The starting design is a 66-residue minibinder that lays two helices against a putative bacterial acetyltransferase.

Target sequence: MRLVPLRPEHAPELHRLAEPGVLEHYTHSPEDESLEAFAVWMERIYFGRANKWPFAVQSVATGELVGATSFMDIRLDDRALEIGSTWYGRRFQGTTVNPEAKYLQLRHAFEELGMRRVQLKTSTENVQSQRAIEKLGAVREGVLRNYQLRMNGLSRDTVIYSITDTEWPAVKERLEARLRAASNREIR

Starting design: DDDWDAFFKFLKLLMALVRDLEARERRLAEEGDFEKAEEVKELIKEVSKEAQKEGNKAKKKYYKAP

Structure prediction before any mutation:
């Protein structure tokens, strides 16, 4: 996998990946299934948001886009950021795509940007995302109650996790071993 | 495009500058020059705020370019 800057021109390919239910845990989703509604949604969620730097996630082997993710809430004087606004096409969910993309983002954040803290958030209803974050070795810090409003007016409770710079070497080693093992099983 | 690559290069250089200023703040405090250490601490805050503003402007320009 590699991460490339998300661009409006990625919308047609990403739109084809956004099958029904793929964005079910987002507080806001496209108004309908048209490309136009998807492009408006990308503007709202990614391009028009302050302090969010979105990426398209791309397969190096095929050149295809598999999803999107971001750095967000960058606080330079605290040397902290969040990884979020992440989704993958349905056929890439439950694969090594997410742990590989997180590895690339975490490595860049800690080793290139010198961050002290990377945080991750997900809905209390998104058990799959919670398990995936915990499997990275992130520390669960708590639940933020009534953290966001959804488009339907219902509140979203959010679980917050973090990884610190002192934890990154151990997290990196575990994550690299996990990716090597998974690659051997998938190639067979 | 070039603006994204320029932004991440800028962010990396800025983080190096922030780390250097933090080290300078610590040295001044260890030497007992607490007034100058506090001035460096405030400079870190100011540089970080201005860099955040410039980053947000660059992002808006990148996505609004014709």
């Amino acid at each position: 996998m590699r991460l490339v800057p998300l661009r409006p021109e990625h919308a047609p390919e990403l739109h084809r990946l956004a099958e029904p239910g793929v964005l079910e845990h987002y507080t806001h989703s496209p108004e309908d299934e048209s490309l136009e509604a998807f492009a408006v949604w990308m503007e709202r969620i990614y391009f028009g948001r302050a302090n969010k730097w979105p990426f398209a996630v791309q397969s190096v082997a095929t050149g295809e886009l598999v999803g999107a993710t971001s750095f967000m809430d960058i606080r330079l004087d605290d040397r902290a950021l969040e990884i979020g606004s992440t989704w993958y096409g349905r056929r890439f969910q439950g694969t090594t795509v997410n742990p590989e993309a997180k590895y690339l983002q975490l490595r860049h954040a800690f080793e290139e940007l010198g961050m002290r803290r990377v945080q991750l958030k997900t809905s209390t209803e998104n058990v799959q995302s919670q398990r995936a974050i915990e499997k990275l070795g992130a520390v669960r810090e708590g639940v933020l109650r009534n953290y966001q409003l959804r488009m339907n007016g219902l509140s979203r409770d959010t679980v917050i996790y973090s990884i610190t710079d002192t934890e990154w070497p151990a997290v990196k080693e575990r994550l690299e071993a996990r990716l090597r093992a998974a690659s051997n099983r998938e190639i067979r | 495009d070039d603006d994204w690559d320029a932004f991440f290069k800028f962010l990396k250089l800025l983080m190096a500058l922030v780390r250097d200023l933090e080290a300078r703040e610590r040295r001044l405090a260890e030497e007992g020059d607490f007034e100058k250490a506090e001035e460096v601490k405030e400079l870190i805050k100011e540089v970080s705020k201005e860099a955040q503003k410039e980053g947000n402007k660059a992002k808006k320009k990148y996505y609004k370019a014709p």

The binder's first helix supplies W4, F7, F8, L11, L14 and M15 to a largely hydrophobic surface that includes target W53, F55, L76 and L113. Binder K12 and E22 form salt bridges with target E112 and R79. The second helix is more polar, with S48, Q52, N56, K59 and Y63 hydrogen-bonding to the target's backbone. All structures and binding outcomes here are computed predictions, not measurements. Each round makes swaps in the binder and is compared with the running best, initially the starting design.

Before E22Q+S48A goes on an order sheet, is it predicted to hurt binding? No, it helps, and becomes the running best. Binder E22 had a salt bridge with target R79, while Q22 hydrogen-bonds to both R79 and the backbone of target D77. Binder A48 gives up the serine's bond to that backbone but stays against target L76. Glutamine may take over the serine's polar job, leaving helix-friendly alanine beside the leucine, though neither swap is tested alone.

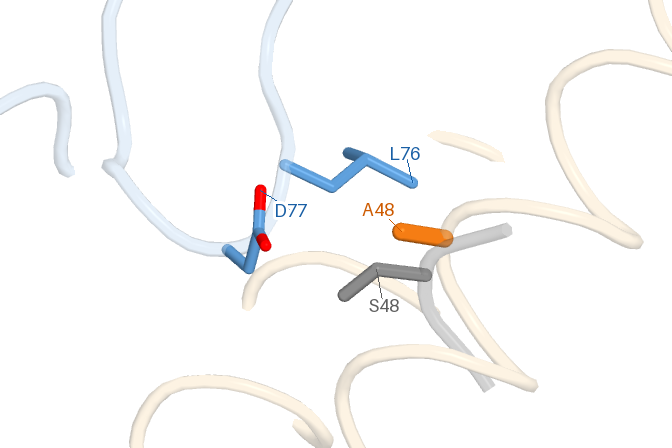
S48A beside target L76 and D77, with the old side chain gray, the new one orange and target residues blue. Dashes in these pictures mark polar contacts in a single prediction; the discussion ignores those that don't recur across predictions.

Is the R19F variant expected to bind the target worse? Yes, worse, so R19 stays. The binder's arginine lies against target R79 and G114, but with phenylalanine the model cannot place the binder reliably. That leaves no trustworthy new contacts to explain the loss.

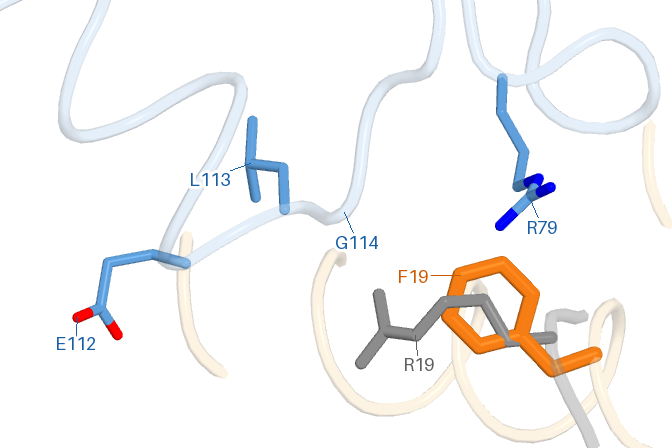
R19F with target R79, E112, L113 and G114.

Does Y63F represent an improvement in predicted binding? No, a regression, and it is dropped. Binder Y63 rests its ring on target P8 and F47 and hydrogen-bonds to the backbone of target L6. Phenylalanine lacks only the hydroxyl, which suggests that this group helps anchor the helix. The variant's placement is too uncertain to confirm it.

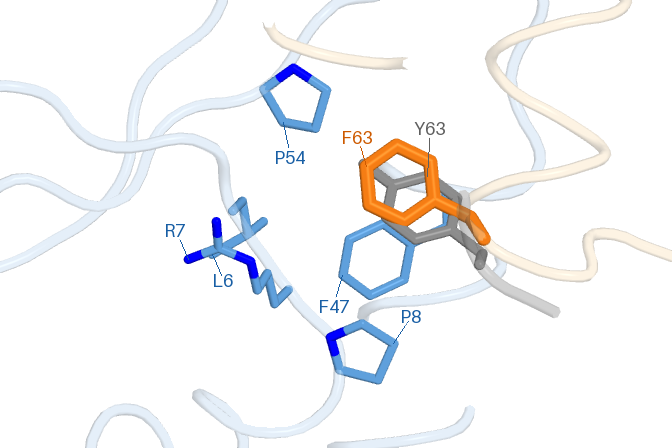
Y63F with target L6, R7, P8, F47 and P54.

If the binder carried G55L, would its modelled binding get stronger? Yes, it would, and the swap is kept. Glycine and leucine both only graze target W53, so direct contact explains little. Elsewhere, binder W4 gains contact with target F55, binder A48 loses target L76, and binder Y63 shifts its backbone bond from target L6 to P54. Replacing a flexible glycine with a good helix former may steady the second helix.

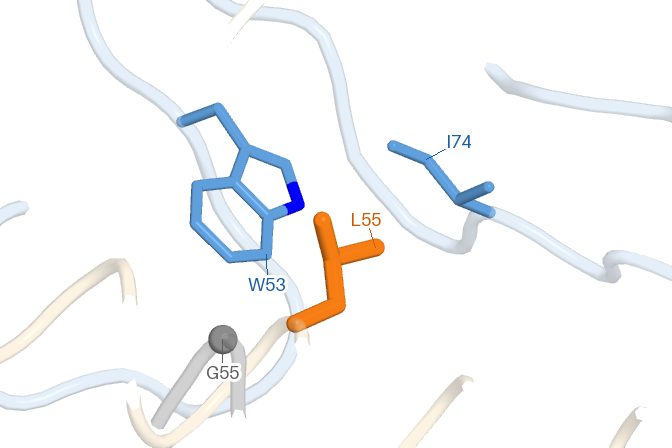
G55L near target W53 and I74.

Does K64N reduce the binder's predicted affinity? No, it leaves it about as is, and K64 remains. Neither lysine nor asparagine keeps in touch with the target, which probably explains the indifference. Binder Y62 settles against target R7 without evident benefit.

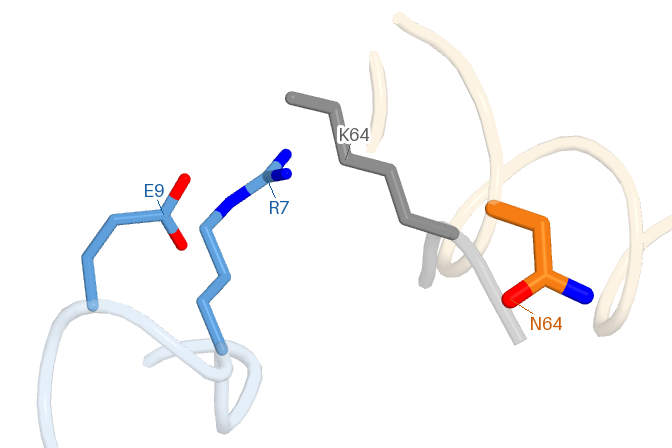
K64N near target R7 and E9.

After Q52S+K59Q, how well is this binder expected to bind? Probably about as well as before, so the running best stands. Binder Q52 hydrogen-bonds to target N51, whereas serine merely brushes target L76. Binder Q59 keeps the lysine's bonds to the backbone of target R49 and K52, loses the one to Y46 and leans on W53. Unless the swaps offset each other, neither the N51 bond nor the charge at position 59 seems essential.

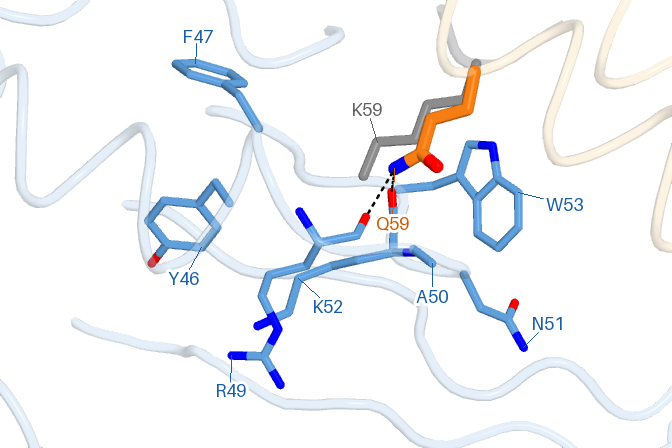
K59Q among target Y46, R49, N51, K52 and W53.

Before ordering L55I+Y63H, should we expect it to hurt binding? Yes, predicted binding suffers, and the pair is discarded. Binder I55 makes fuller contact than the leucine did, meeting target W53 and L76. Binder H63 still touches target F47 but loses the tyrosine's contact and backbone bond with P54. The shorter ring may not reach far enough, and isoleucine, branched close to the backbone, may suit the helix less well. Either could be responsible.

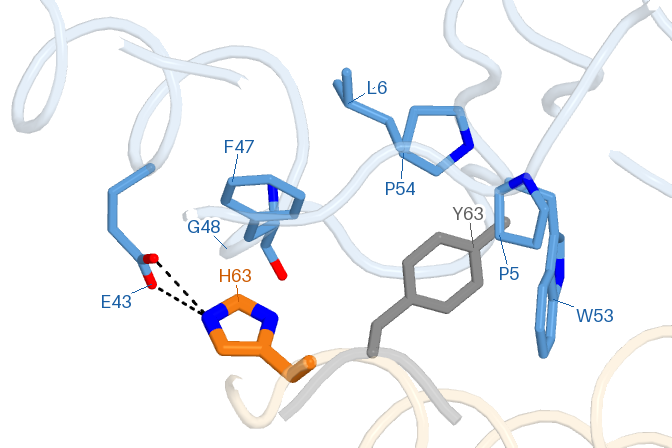
Y63H with target L6, F47 and P54.

Is the L11Y+L55I variant going to bind worse in the model? Yes, worse, and it is set aside. Binder L11 sits against target L113, while tyrosine leaves that partner for W53, I74 and L76. Binder I55 meets target W53, and binder Y63 loses its bond to target P54. A bulky, polar-tipped ring may fit poorly here, but L55I appears in this loss and the previous one, so the tyrosine cannot be singled out.

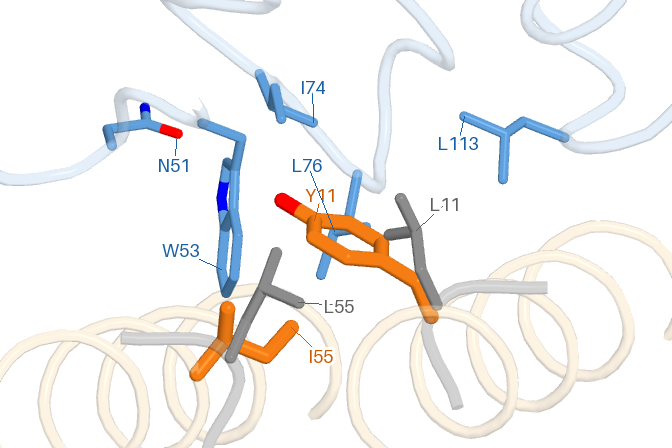
L11Y+L55I with target W53, I74, L76 and L113.

Does L14V+M15L improve on the running best in predicted binding? Yes, by a large margin, and both swaps are carried forward. Binder L14 has no lasting target contact by this stage, but valine reaches target L76. Binder L15 keeps the methionine's partners, target L76, R79, L113 and M115. Nearby, binder L11 gains target I74 and binder K12 nestles against target E112, although binder R19 loses target G114. Binder Y63 returns its bond to target L6. More compact, less flexible side chains may seat the first helix better, with the credit belonging to the pair.

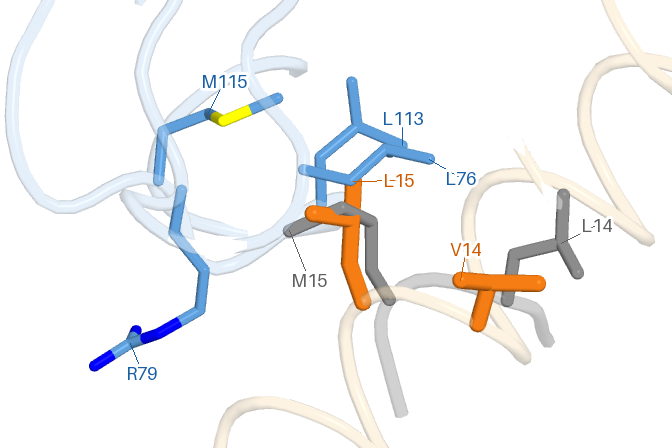
L14V+M15L with target L76, R79, L113 and M115.

If the binder carried F7I, would its predicted binding get stronger? Yes, it would, making this the running best. Isoleucine touches target W53 just as phenylalanine did, and now binder F8 and L55 lie against that tryptophan too. Removing the ring plausibly makes room for its neighbors to close in.

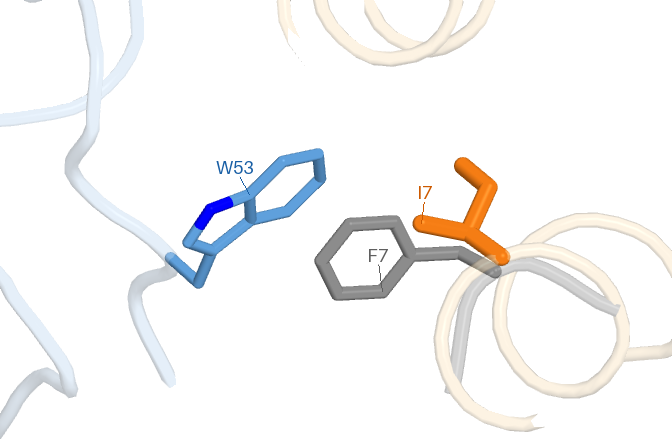
F7I beside target W53.

Does Y63L reduce the binder's modelled affinity? Yes, sharply, so the tyrosine stays. Binder Y63 spans target P8, F47 and P54 and bonds to the backbone of L6, while leucine retains only F47. Binder L11 also loses target I74, and binder K59 its bond to target Y46. A new bond from the backbone of binder A65 to target R7 does not compensate. Together with the phenylalanine and histidine variants, this suggests that the site wants both a ring and a far-reaching hydroxyl.

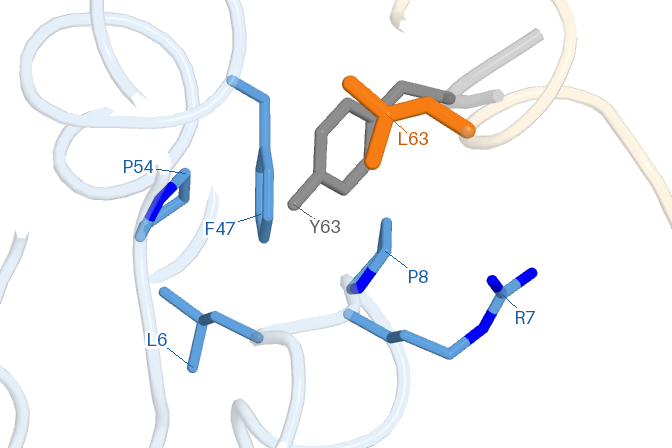
Y63L with target L6, P8, F47 and P54.

After F8L+L55P, how well should this binder bind? Probably far less well, by the prediction, and neither swap is kept. Binder F8 contacts target W53, F55 and F71, but leucine finds no stable partner. Binder P55 retains target W53 and loses L76, while binder W4 and L11 also shed contacts. Proline cannot donate a backbone hydrogen bond and tends to kink helices, making it a likely culprit, though this round cannot separate the swaps.

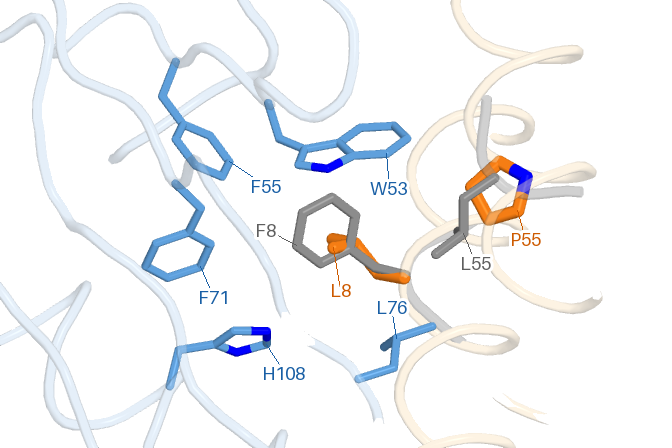
F8L+L55P with target W53, F55, F71 and L76.

Before I7M goes on an order, is it expected to hurt binding? No, it is essentially neutral, and I7 remains. Methionine keeps the isoleucine's contact with target W53. Binder L55 loses target L76 and binder R19 nears the like-charged target R79, with little net effect. Either of these ring-free hydrophobic side chains appears to serve at position 7.

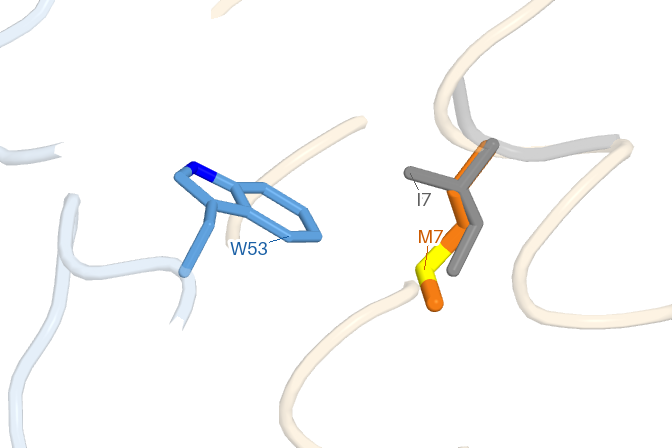
I7M beside target W53.

Is the L15I+L55W variant predicted to bind worse? Yes, much worse, and it is abandoned. Binder I15 touches the same target residues as leucine: L76, R79, L113 and M115. Binder W55 keeps target W53 but trades L76 for I74, which binder L11 loses. The large indole may crowd out L11, or isoleucine's branching may fit badly despite its unchanged partners.

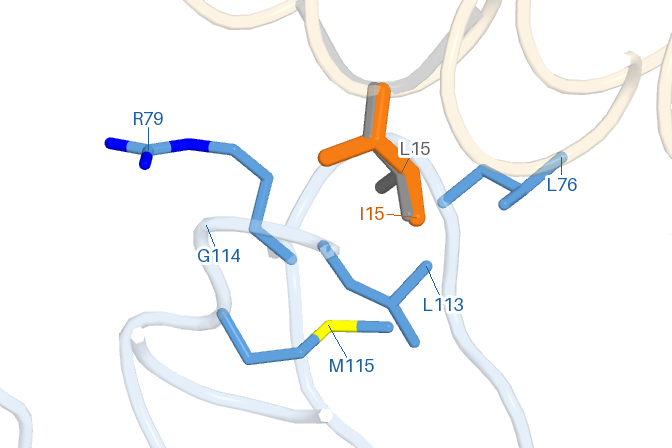
L15I with target L76, R79, L113 and M115.

Does K59R represent an improvement in modelled binding? No, it is neither better nor worse, so the lysine stays. Arginine preserves the bonds to the backbone of target Y46, R49 and K52 and adds one to F47. As with glutamine earlier, the site seems content with a long hydrogen-bond donor, and the extra bond brings no evident gain.

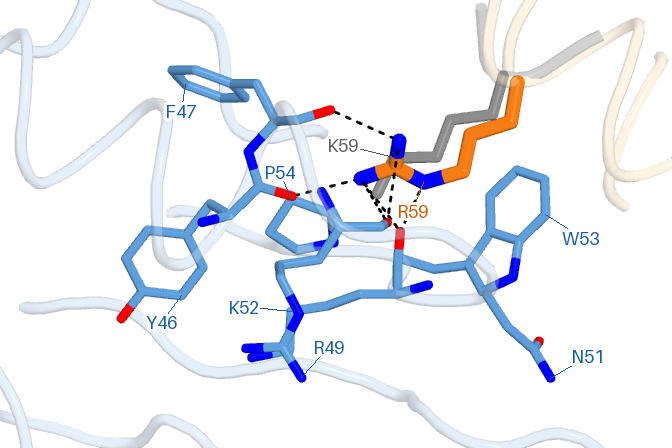
K59R among target Y46, F47, R49, K52 and W53.

If the binder carried K45I+Y62D, would its binding be expected to strengthen? No, it would weaken instead, and the running best is unchanged. Binder position 45 only skims target D77 with either side chain. Binder D62 turns the tyrosine's hydrogen bond with target R7 into a salt bridge, but binder F8 loses target W53 and binder L55 loses target L76. An exposed salt bridge often gains little in water, and both new residues are weaker helix formers than those they replace, so the cause is unresolved.

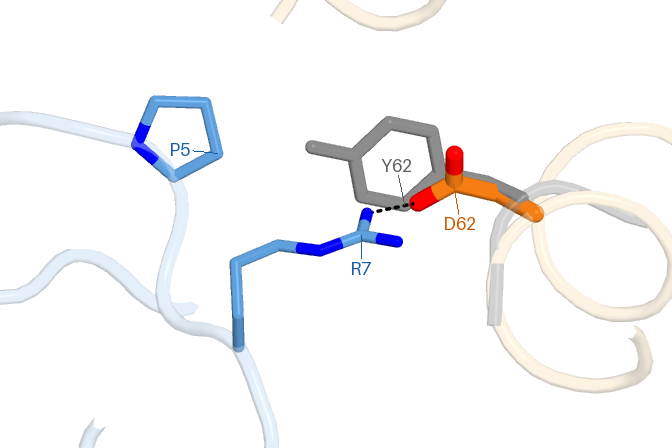
Y62D near target P5 and R7.

Does R19W+K45H reduce the binder's predicted affinity? No, it stays about level, and the pair is not adopted. Binder W19 lies against target R79 as the arginine did, and binder H45, like the lysine, hardly reaches target D77. Position 19 can apparently accept an aromatic ring in this setting, so the earlier R19F loss does not establish a need for arginine.

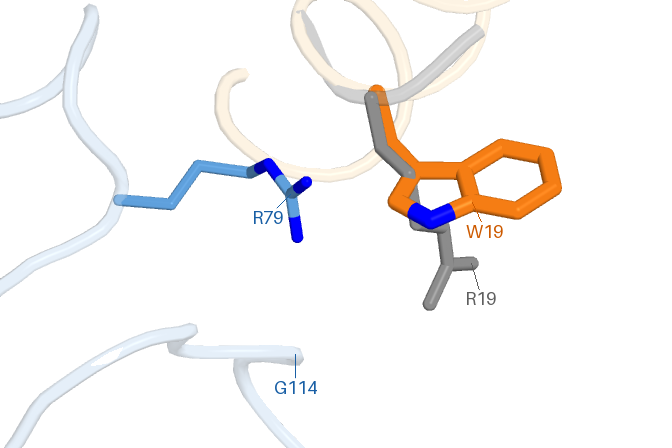
R19W with target R79 and G114.

After F8L, how well is this binder predicted to bind? Probably about as well as before, and F8 remains. Leucine exchanges the phenylalanine's contacts with target W53, F55 and F71 for one with H108, and binder L11 loses target I74. Since this swap alone is tolerated on the same running best, the large loss with F8L+L55P points to the proline, alone or in combination.

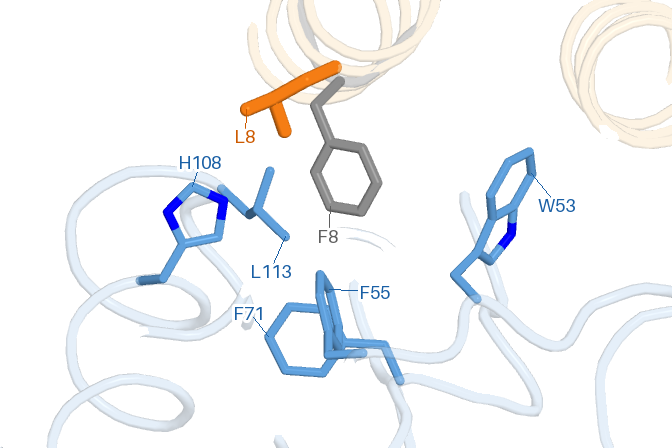
F8L with target W53, F55, F71 and H108.

The best design overall carries F7I, L14V, M15L, E22Q, S48A and G55L. It is predicted to bind far better than the start, and its interface is modelled with confidence.

Final design: DDDWDAIFKFLKLVLALVRDLQARERRLAEEGDFEKAEEVKELIKEVAKEAQKELNKAKKKYYKAP

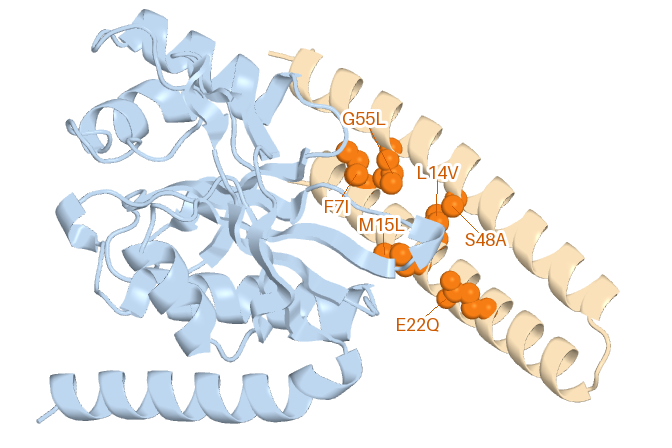
The whole final complex, with the target pale blue, the binder pale orange and side chains that differ from the start as orange spheres.

For this target, the predictions favor a closely fitted hydrophobic center with polar anchors around it. Binder W4, position 7, position 8 and L55 gather around target W53. Position 7 does well with isoleucine or methionine, and position 8 accepts phenylalanine or leucine. Binder L11 covers target I74 and L113, while L15, introduced with V14, fills the patch at target L76, L113 and M115.

At the edges, the favored design pairs binder K12 with target E112 and sets binder Q22, introduced with A48, against target D77 and R79. Binder position 59 suits a long donor to the target backbone, such as lysine or arginine. Position 63 calls for tyrosine, with its ring on target F47 and a hydrogen bond to the nearby backbone. Positions 45 and 64 make little contact.

The predictions argue against replacing Y63, or putting glycine or proline at position 55. They also counsel caution with isoleucine or tryptophan at 55, tyrosine at 11, isoleucine at 15 or 45 and aspartate at 62, all of which lose only as members of pairs, and with phenylalanine at 19, whose loss is unexplained.